Mutations in a nanobody directed at human ACOT12

The target is a portion of human acetyl-coenzyme A thioesterase (ACOT12), an enzyme that hydrolyses acetyl-CoA. The site spans helix, strand and loop segments and mixes charged, polar and hydrophobic side chains.

Target sequence: CIHWDISKQASLSDSNVEALKKLAAKRGWEVTSTVEKIKIYTLEEHDVLSVWVEKHVGSPAHLAYRLLSDFTKRPLWDPHFVSCEVIDWVSEDDQLYHITCPILNDDKPKDLVVLVSRRKPLKDGNTYTVAVKSVILPSVPPSPQYIRSEIICAGFLIHAIDSNSCIVSYFNHMSASILPYFAGNLGGWSKSIEETAASCIQFLENPPDD

Starting nanobody sequence: QVQLVESGGGLVQAGGSLRLSCAASGRTFSSYAMAWFRRAPGKEREFVAAISWRGGSTFYTDSVKGRFTISRDHAKNTVSLQMNSLRPEDTAVYYCAAQTYKSYYRDEEEYDYWGQGTRVTVSA

Co-folded model of the target and the binder:
Amino acid sequence: CIHWDISKQASLSDSNVEALKKLAAKRGWEVTSTVEKIKIYTLEEHDVLSVWVEKHVGSPAHLAYRLLSDFTKRPLWDPHFVSCEVIDWVSEDDQLYHITCPILNDDKPKDLVVLVSRRKPLKDGNTYTVAVKSVILPSVPPSPQYIRSEIICAGFLIHAIDSNSCIVSYFNHMSASILPYFAGNLGGWSKSIEETAASCIQFLENPPDD
Amino acid sequence: QVQLVESGGGLVQAGGSLRLSCAASGRTFSSYAMAWFRRAPGKEREFVAAISWRGGSTFYTDSVKGRFTISRDHAKNTVSLQMNSLRPEDTAVYYCAAQTYKSYYRDEEEYDYWGQGTRVTVSA
């Protein structure tokens, strides 16, 4: 886990984005589920399980990017998030968030402190990036109410197809500490991922009025 | 309730300077991120500058970068906008705004509290 250091913010933000792009570019992703608009891939490396959820969305890529970059709206569609609050604006495209999650099989809910780094495509590109990584922020230490958890590398890559549609790919590089939890509940986990992906599509195609 | 009151507007010649100030009253000034927006005659209100609630980050629209500086004073509960090298196109009513716990600093919809505005006129 990376300690937050404001003097190195640009380097940490670029590293966050690069880690996500590296994860997406790995070889060995295997399809484990295909339904209508949703394809789920997994990648097993030593003691790590990574997930890639590919969604076909009938919404312009720039709107999907705007909605998915705003983690305060994440609880509207993702049941794994109870609250997402901005701790601080770090740069034009980088924010620190405190995130709380529902109780699963533990006595306490989990929380996260993360850096969210967002990037629009370069002049000739068609890919938007929203990268997420846990950081250690001394001003927001773990509290007794929550189990402080860690995201190693997660986020969205959003590829424009045409003016009204895009492919939204979600990636999550899970730590070895959560693998036993998921291994015992794999079938139900895949169905939960599909339902979450469907909710994401519905949210992006029918956004709240703002 | 947080109340915001702007001051420092006026008439100035092109190339001149003005300093706008926004006094915040009410609880917990340090809990708010602060911004300046402006509305030119016949145009929609647009983002000018923002400062994070801890004061460590500042943001500017492209047309004012290098000329305008946003700052905040936690002891006085104020936010200021130093405007240098003013141009006729900077003529507008300037509004101070405050928000909590939102991610988008450029979007006026994200701001919960607004001042009444102070007029700045830059003559050719």

All structures and binding effects described here are computed, and experiments would be needed to confirm them. Numbering is sequential along each chain. Mutations are always in the nanobody and are made on the template, the best design so far. The first template is the starting nanobody, which cannot be placed reliably on the target.

1. With p.Asp107Tyr in CDR3, predicted affinity is far higher. The nanobody now takes a defined position, with Tyr107 lying against target Arg66. An aromatic ring suits arginine's flat guanidinium group, which may contribute, although there are no dependable Asp107 contacts for comparison. This design becomes the template.

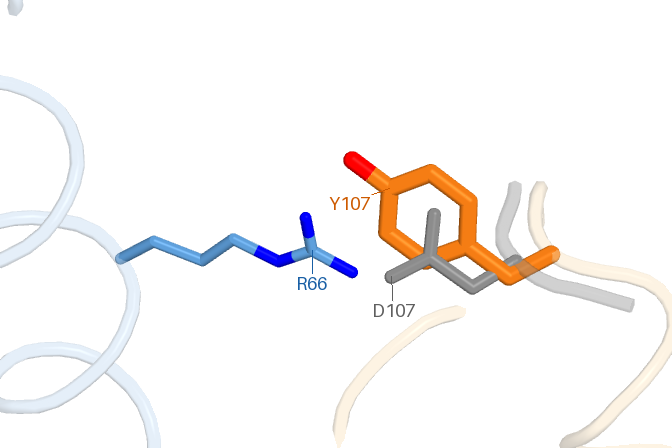
The p.Asp107Tyr mutation beside target Arg66, with the old side chain gray, the new one orange and the target blue. These views use one predicted model apiece and draw its polar contacts as dashes; the discussion ignores those that don't recur across predictions.

2. The combination p.Phe59Val + p.Lys102Met + p.Tyr105Trp is predicted to impair binding greatly. In the template, CDR2 Phe59 covers target Trp89, Val90 and Ser91. In CDR3, the Lys102 backbone hydrogen-bonds to target Trp89, and Tyr105 rests against target Trp89 and Glu92. The mutant has no reliable placement and is discarded. Losing the Phe59 ring is a plausible but unisolated cause.

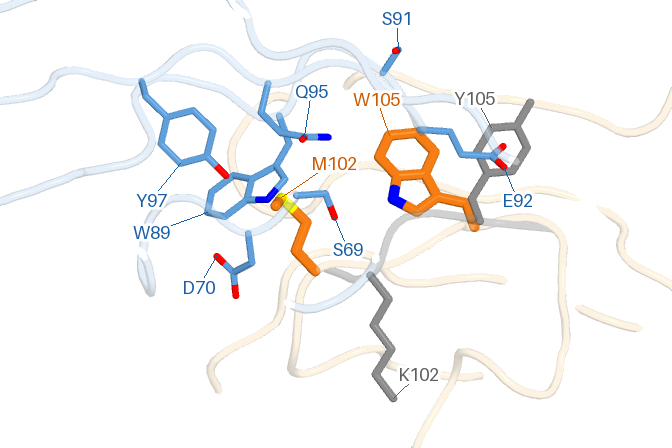
Mutations p.Lys102Met + p.Tyr105Trp with target residues including Asp70, Trp89 and Glu92, the old binder overlaid on the new pose.

3. Predicted affinity is probably lower for p.Arg27Phe + p.Gln99Leu + p.Tyr101Arg. Beforehand, CDR1 Arg27 has no stable target contact, while CDR3 Gln99 and Tyr101 both touch target Trp89, Tyr101 also reaching target Val86. The mutations may disturb this packing, but the new complex is too uncertain to tell. The template stays.

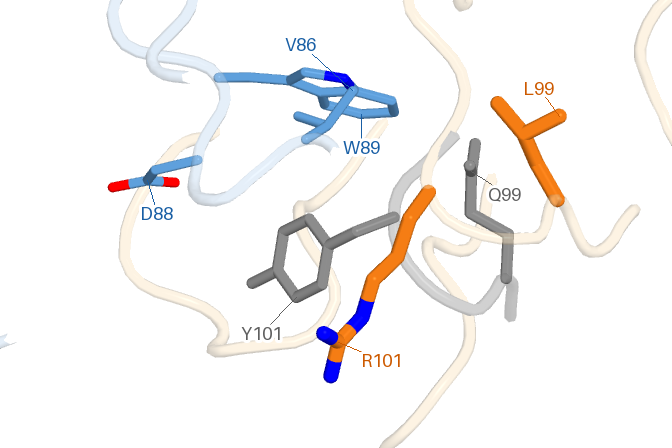
Mutations p.Gln99Leu + p.Tyr101Arg with target Val86, Asp88 and Trp89.

4. For p.Arg27Phe + p.Tyr101Arg + p.Tyr107Ser, predicted affinity is far lower. Two CDR3 rings are removed, one from target Val86 and Trp89, the other from target Arg66, and no dependable binding mode remains. Design 1 suggests that losing Tyr107 contributes, as serine offers little packing surface. These mutations are not retained.

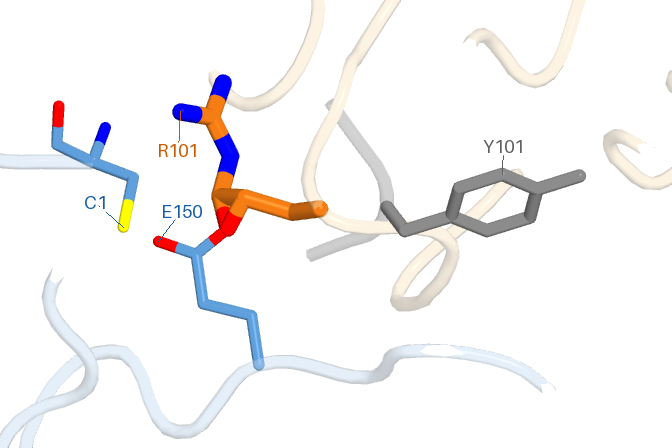
The p.Tyr101Arg mutation with target Cys1 and Glu150, the old binder overlaid on the new pose.

5. Together, p.Ala33Ile + p.Ala50Trp + p.Gly55Tyr + p.Lys102Trp + p.Ser103Arg are predicted to impair binding severely. In the template, CDR1 Ala33 sits against target Trp89, which CDR2 Ala50 grazes. The CDR2 Gly55 and CDR3 Lys102 backbones hydrogen-bond to target Asp88 and Trp89, respectively, and CDR3 Ser103 bonds to target Asp70, Gln95 and Tyr97. Every replacement is bulkier, so crowding may explain why the mutant cannot be positioned with confidence. The template is kept.

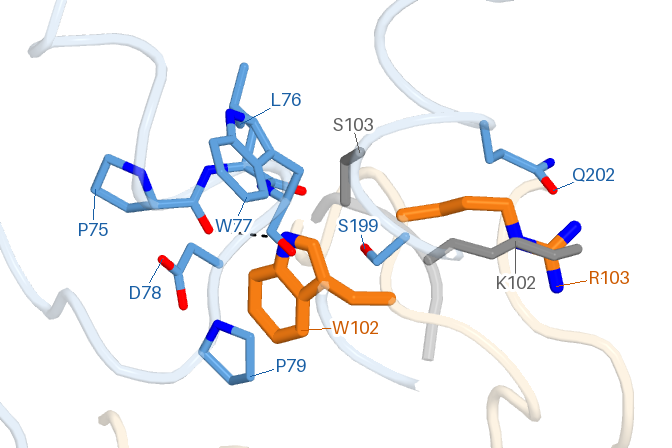
Mutations p.Lys102Trp + p.Ser103Arg with target residues including Trp77, Asp78 and Gln202, the old binder overlaid on the new pose.

6. The set p.Arg27Phe + p.Gly56Ser + p.Gln99Met + p.Tyr101Lys + p.Lys102Arg is predicted to improve binding greatly. In CDR2, Ser56 gains a hydrogen bond to target Asp88 as Ser52 and Gly55 lose theirs. Nanobody Ser52 and Trp53 now meet target Trp89, and Trp53 also reaches target Val86. In CDR3, Met99 keeps the packing and Arg102 the backbone bond at target Trp89, whereas Lys101 only brushes target Thr72 and Val86. CDR1 Phe27 makes no lasting contact. Better enclosure of the target tryptophan may underlie the gain, but no single mutation can be credited. All five enter the template.

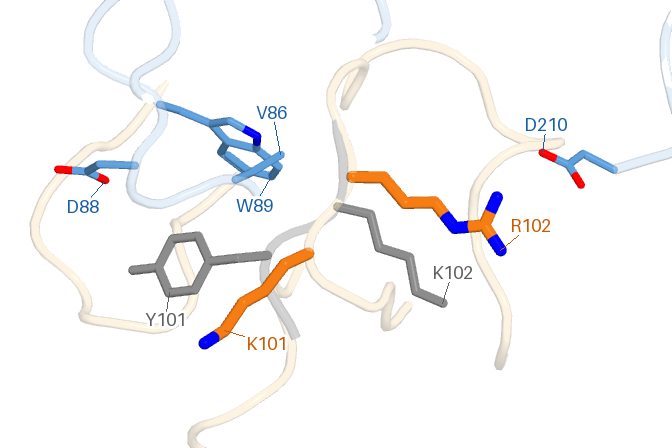
Mutations p.Tyr101Lys + p.Lys102Arg with target Val86, Asp88, Trp89 and Asp210.

7. Predicted affinity is essentially unchanged by p.Ser31Asp + p.Ser57Asn + p.Tyr105Trp. CDR1 position 31 still lacks a stable contact. CDR2 Asn57 keeps serine's bond to the target Trp89 backbone and adds one to target Asp88. CDR3 Trp105 extends its packing to target Ser91 and hydrogen-bonds to target Glu92. Bonds lost from nanobody Ser56 to target Asp88, and from Ser103 to target Gln95 and Arg118, may offset these gains. The template stands.

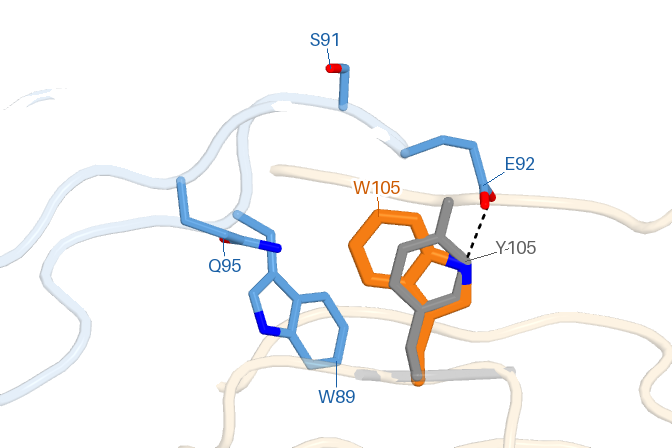
The p.Tyr105Trp mutation with target Trp89, Ser91, Glu92 and Gln95.

8. The pair p.Ser52Asn + p.Arg102Lys is predicted to impair binding. CDR2 Asn52 gains a hydrogen bond to target Asp88, and CDR3 Lys102 preserves the backbone bond to target Trp89. However, nanobody Ser56 loses its bond to target Asp88, and Arg54 its bond to the target Ile87 backbone. The new bond thus appears to come at its neighbours' expense. The pair is set aside.

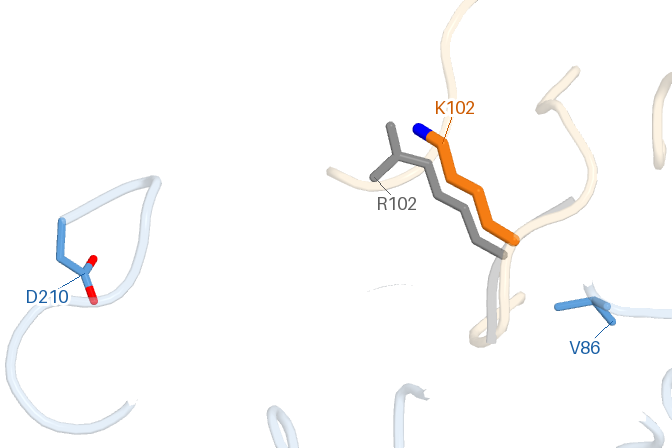
The p.Arg102Lys mutation with target Val86 and Asp210.

9. With p.Thr100Pro + p.Lys101Arg in CDR3, predicted affinity is lower. Position 100 has no persistent contact either way, and Arg101, like lysine, only skims target Thr72 and Val86, so direct contacts do not explain the result. Proline may distort the loop: nanobody Tyr105 trades packing for a hydrogen bond at target Glu92, and nanobody Glu110 nears the like-charged target Asp210. The template is retained.

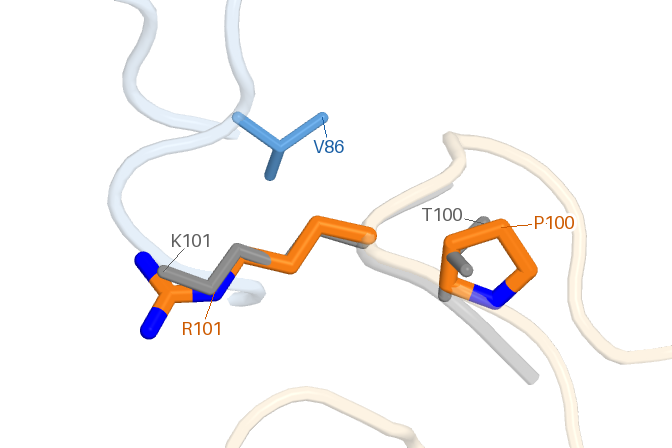
Mutations p.Thr100Pro + p.Lys101Arg with target Val86.

10. The CDR2 mutation p.Ser56Asn leaves predicted affinity about the same. Asparagine hydrogen-bonds to target Asp88 just as serine does, suggesting that either small donor serves here. The template keeps Ser56.

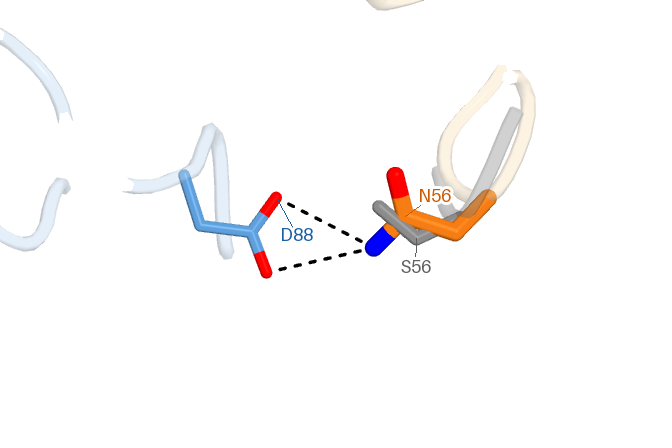
The p.Ser56Asn mutation with target Asp88.

11. Predicted affinity is slightly higher with p.Ser52Asn + p.Ser57Asn + p.Tyr105Trp. Asn52 adds a bond to target Asp88 while staying against target Trp89, whose backbone still bonds to position 57. Trp105 spans target Ser91 as well as Trp89 and Glu92. Meanwhile, nanobody Ser56 releases target Asp88, and Ser103 exchanges bonds to target Gln95 and Arg118 for one to Asp70, which may limit the gain. This design becomes the template.

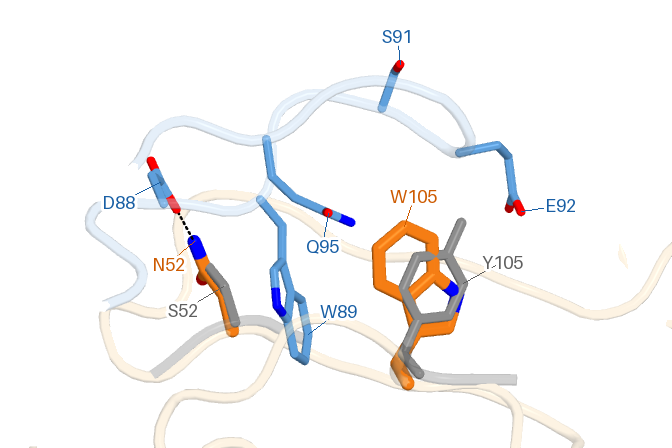
Mutations p.Ser52Asn + p.Tyr105Trp with target Asp88, Trp89, Ser91, Glu92 and Gln95.

12. On its own, p.Arg102Lys has no appreciable effect on predicted affinity. This CDR3 position bonds to target Trp89 through its backbone, which probably explains why either basic side chain is tolerated. The loss in design 8 may therefore reflect Asn52 or the different template. Arg102 remains.

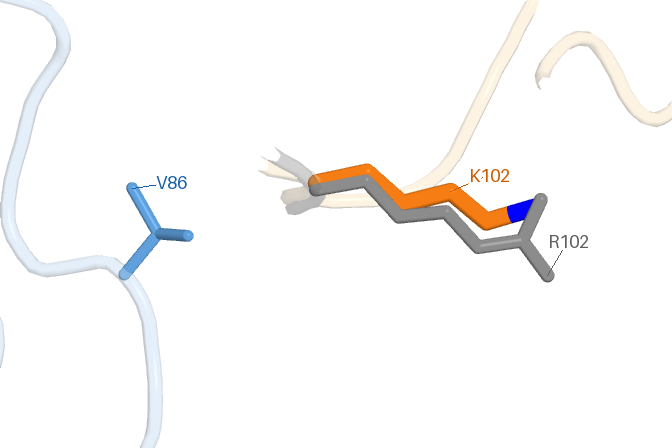
The p.Arg102Lys mutation with target Val86.

13. The CDR3 reversion p.Trp105Tyr is predicted to impair binding. Tyrosine still contacts target Trp89 and Glu92 but no longer covers Ser91. This isolates a benefit of tryptophan in the current template, plausibly from its broader ring, although designs 2 and 7 show that it does not guarantee a gain alongside other mutations. Trp105 is kept.

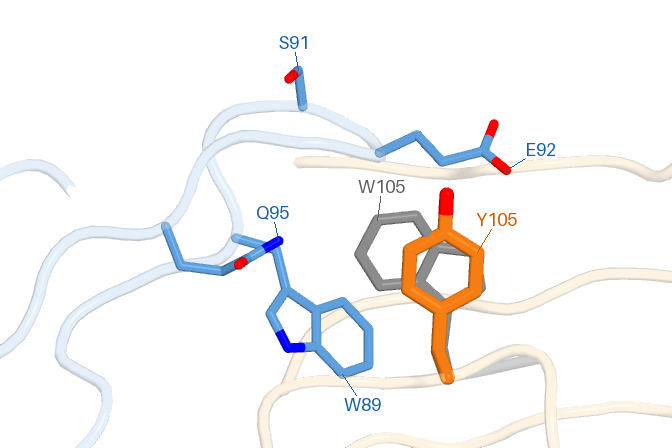
The p.Trp105Tyr mutation with target Trp89, Ser91, Glu92 and Gln95.

14. At the same position, p.Trp105Val gives lower predicted affinity. The short, branched valine reaches target Trp89 but neither Ser91 nor Glu92, suggesting that hydrophobicity without breadth is insufficient. The template is unchanged.

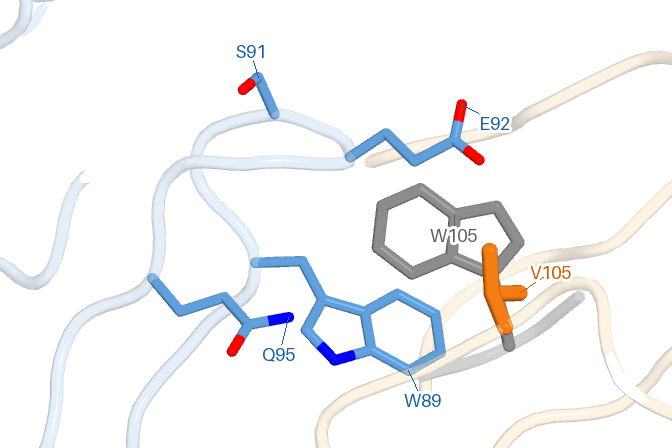
The p.Trp105Val mutation with target Trp89, Ser91, Glu92 and Gln95.

Design 11 is the best overall, carrying p.Arg27Phe + p.Ser52Asn + p.Gly56Ser + p.Ser57Asn + p.Gln99Met + p.Tyr101Lys + p.Lys102Arg + p.Tyr105Trp + p.Asp107Tyr. Its predicted affinity is far higher than the starting nanobody's, and its interface is modelled with moderate confidence.

Final sequence: QVQLVESGGGLVQAGGSLRLSCAASGFTFSSYAMAWFRRAPGKEREFVAAINWRGSNTFYTDSVKGRFTISRDHAKNTVSLQMNSLRPEDTAVYYCAAMTKRSYWRYEEEYDYWGQGTRVTVSA

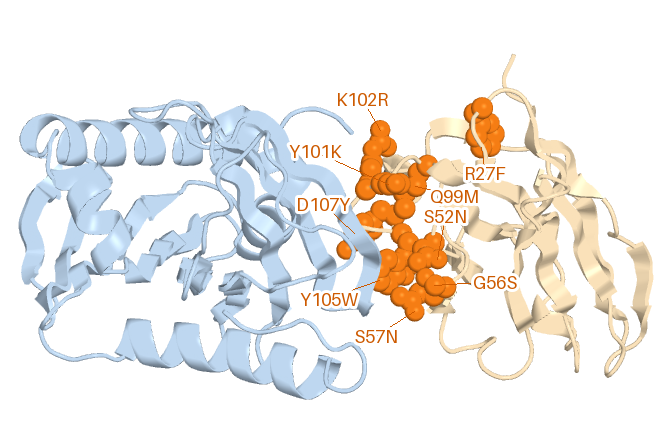
The whole final complex, with the target pale blue, the nanobody pale orange and side chains that differ from the start as orange spheres.

The predictions favor a binder that surrounds target Trp89, here using Ala33, Trp53, Phe59, Met99 and Trp105, with hydrogen bonds from Asn57 and the backbone of position 102. Single mutations most clearly support two aromatics: tryptophan at 105, spanning target Trp89, Ser91 and Glu92, and tyrosine at 107, against target Arg66.

Around this core, the modelled interface is polar. Target Asp88 takes a small donor at nanobody position 52 or 56, while nanobody Ser103 bonds to target Asp70 and Tyr97, and nanobody Tyr104 to target Ser69 and Arg118. Salt bridges join nanobody Arg54 to target Asp88, Arg106 to target Glu92, and Glu109 and Glu110 to target Arg66.

The predictions disfavor smaller side chains at 105, and extra donors near target Asp88 tend to displace existing bonds. On the weaker evidence of combined mutations, they also argue against removing the rings at 59 and 107, placing proline at 100, or adding bulk at the small residues 33, 50, 55 and 103.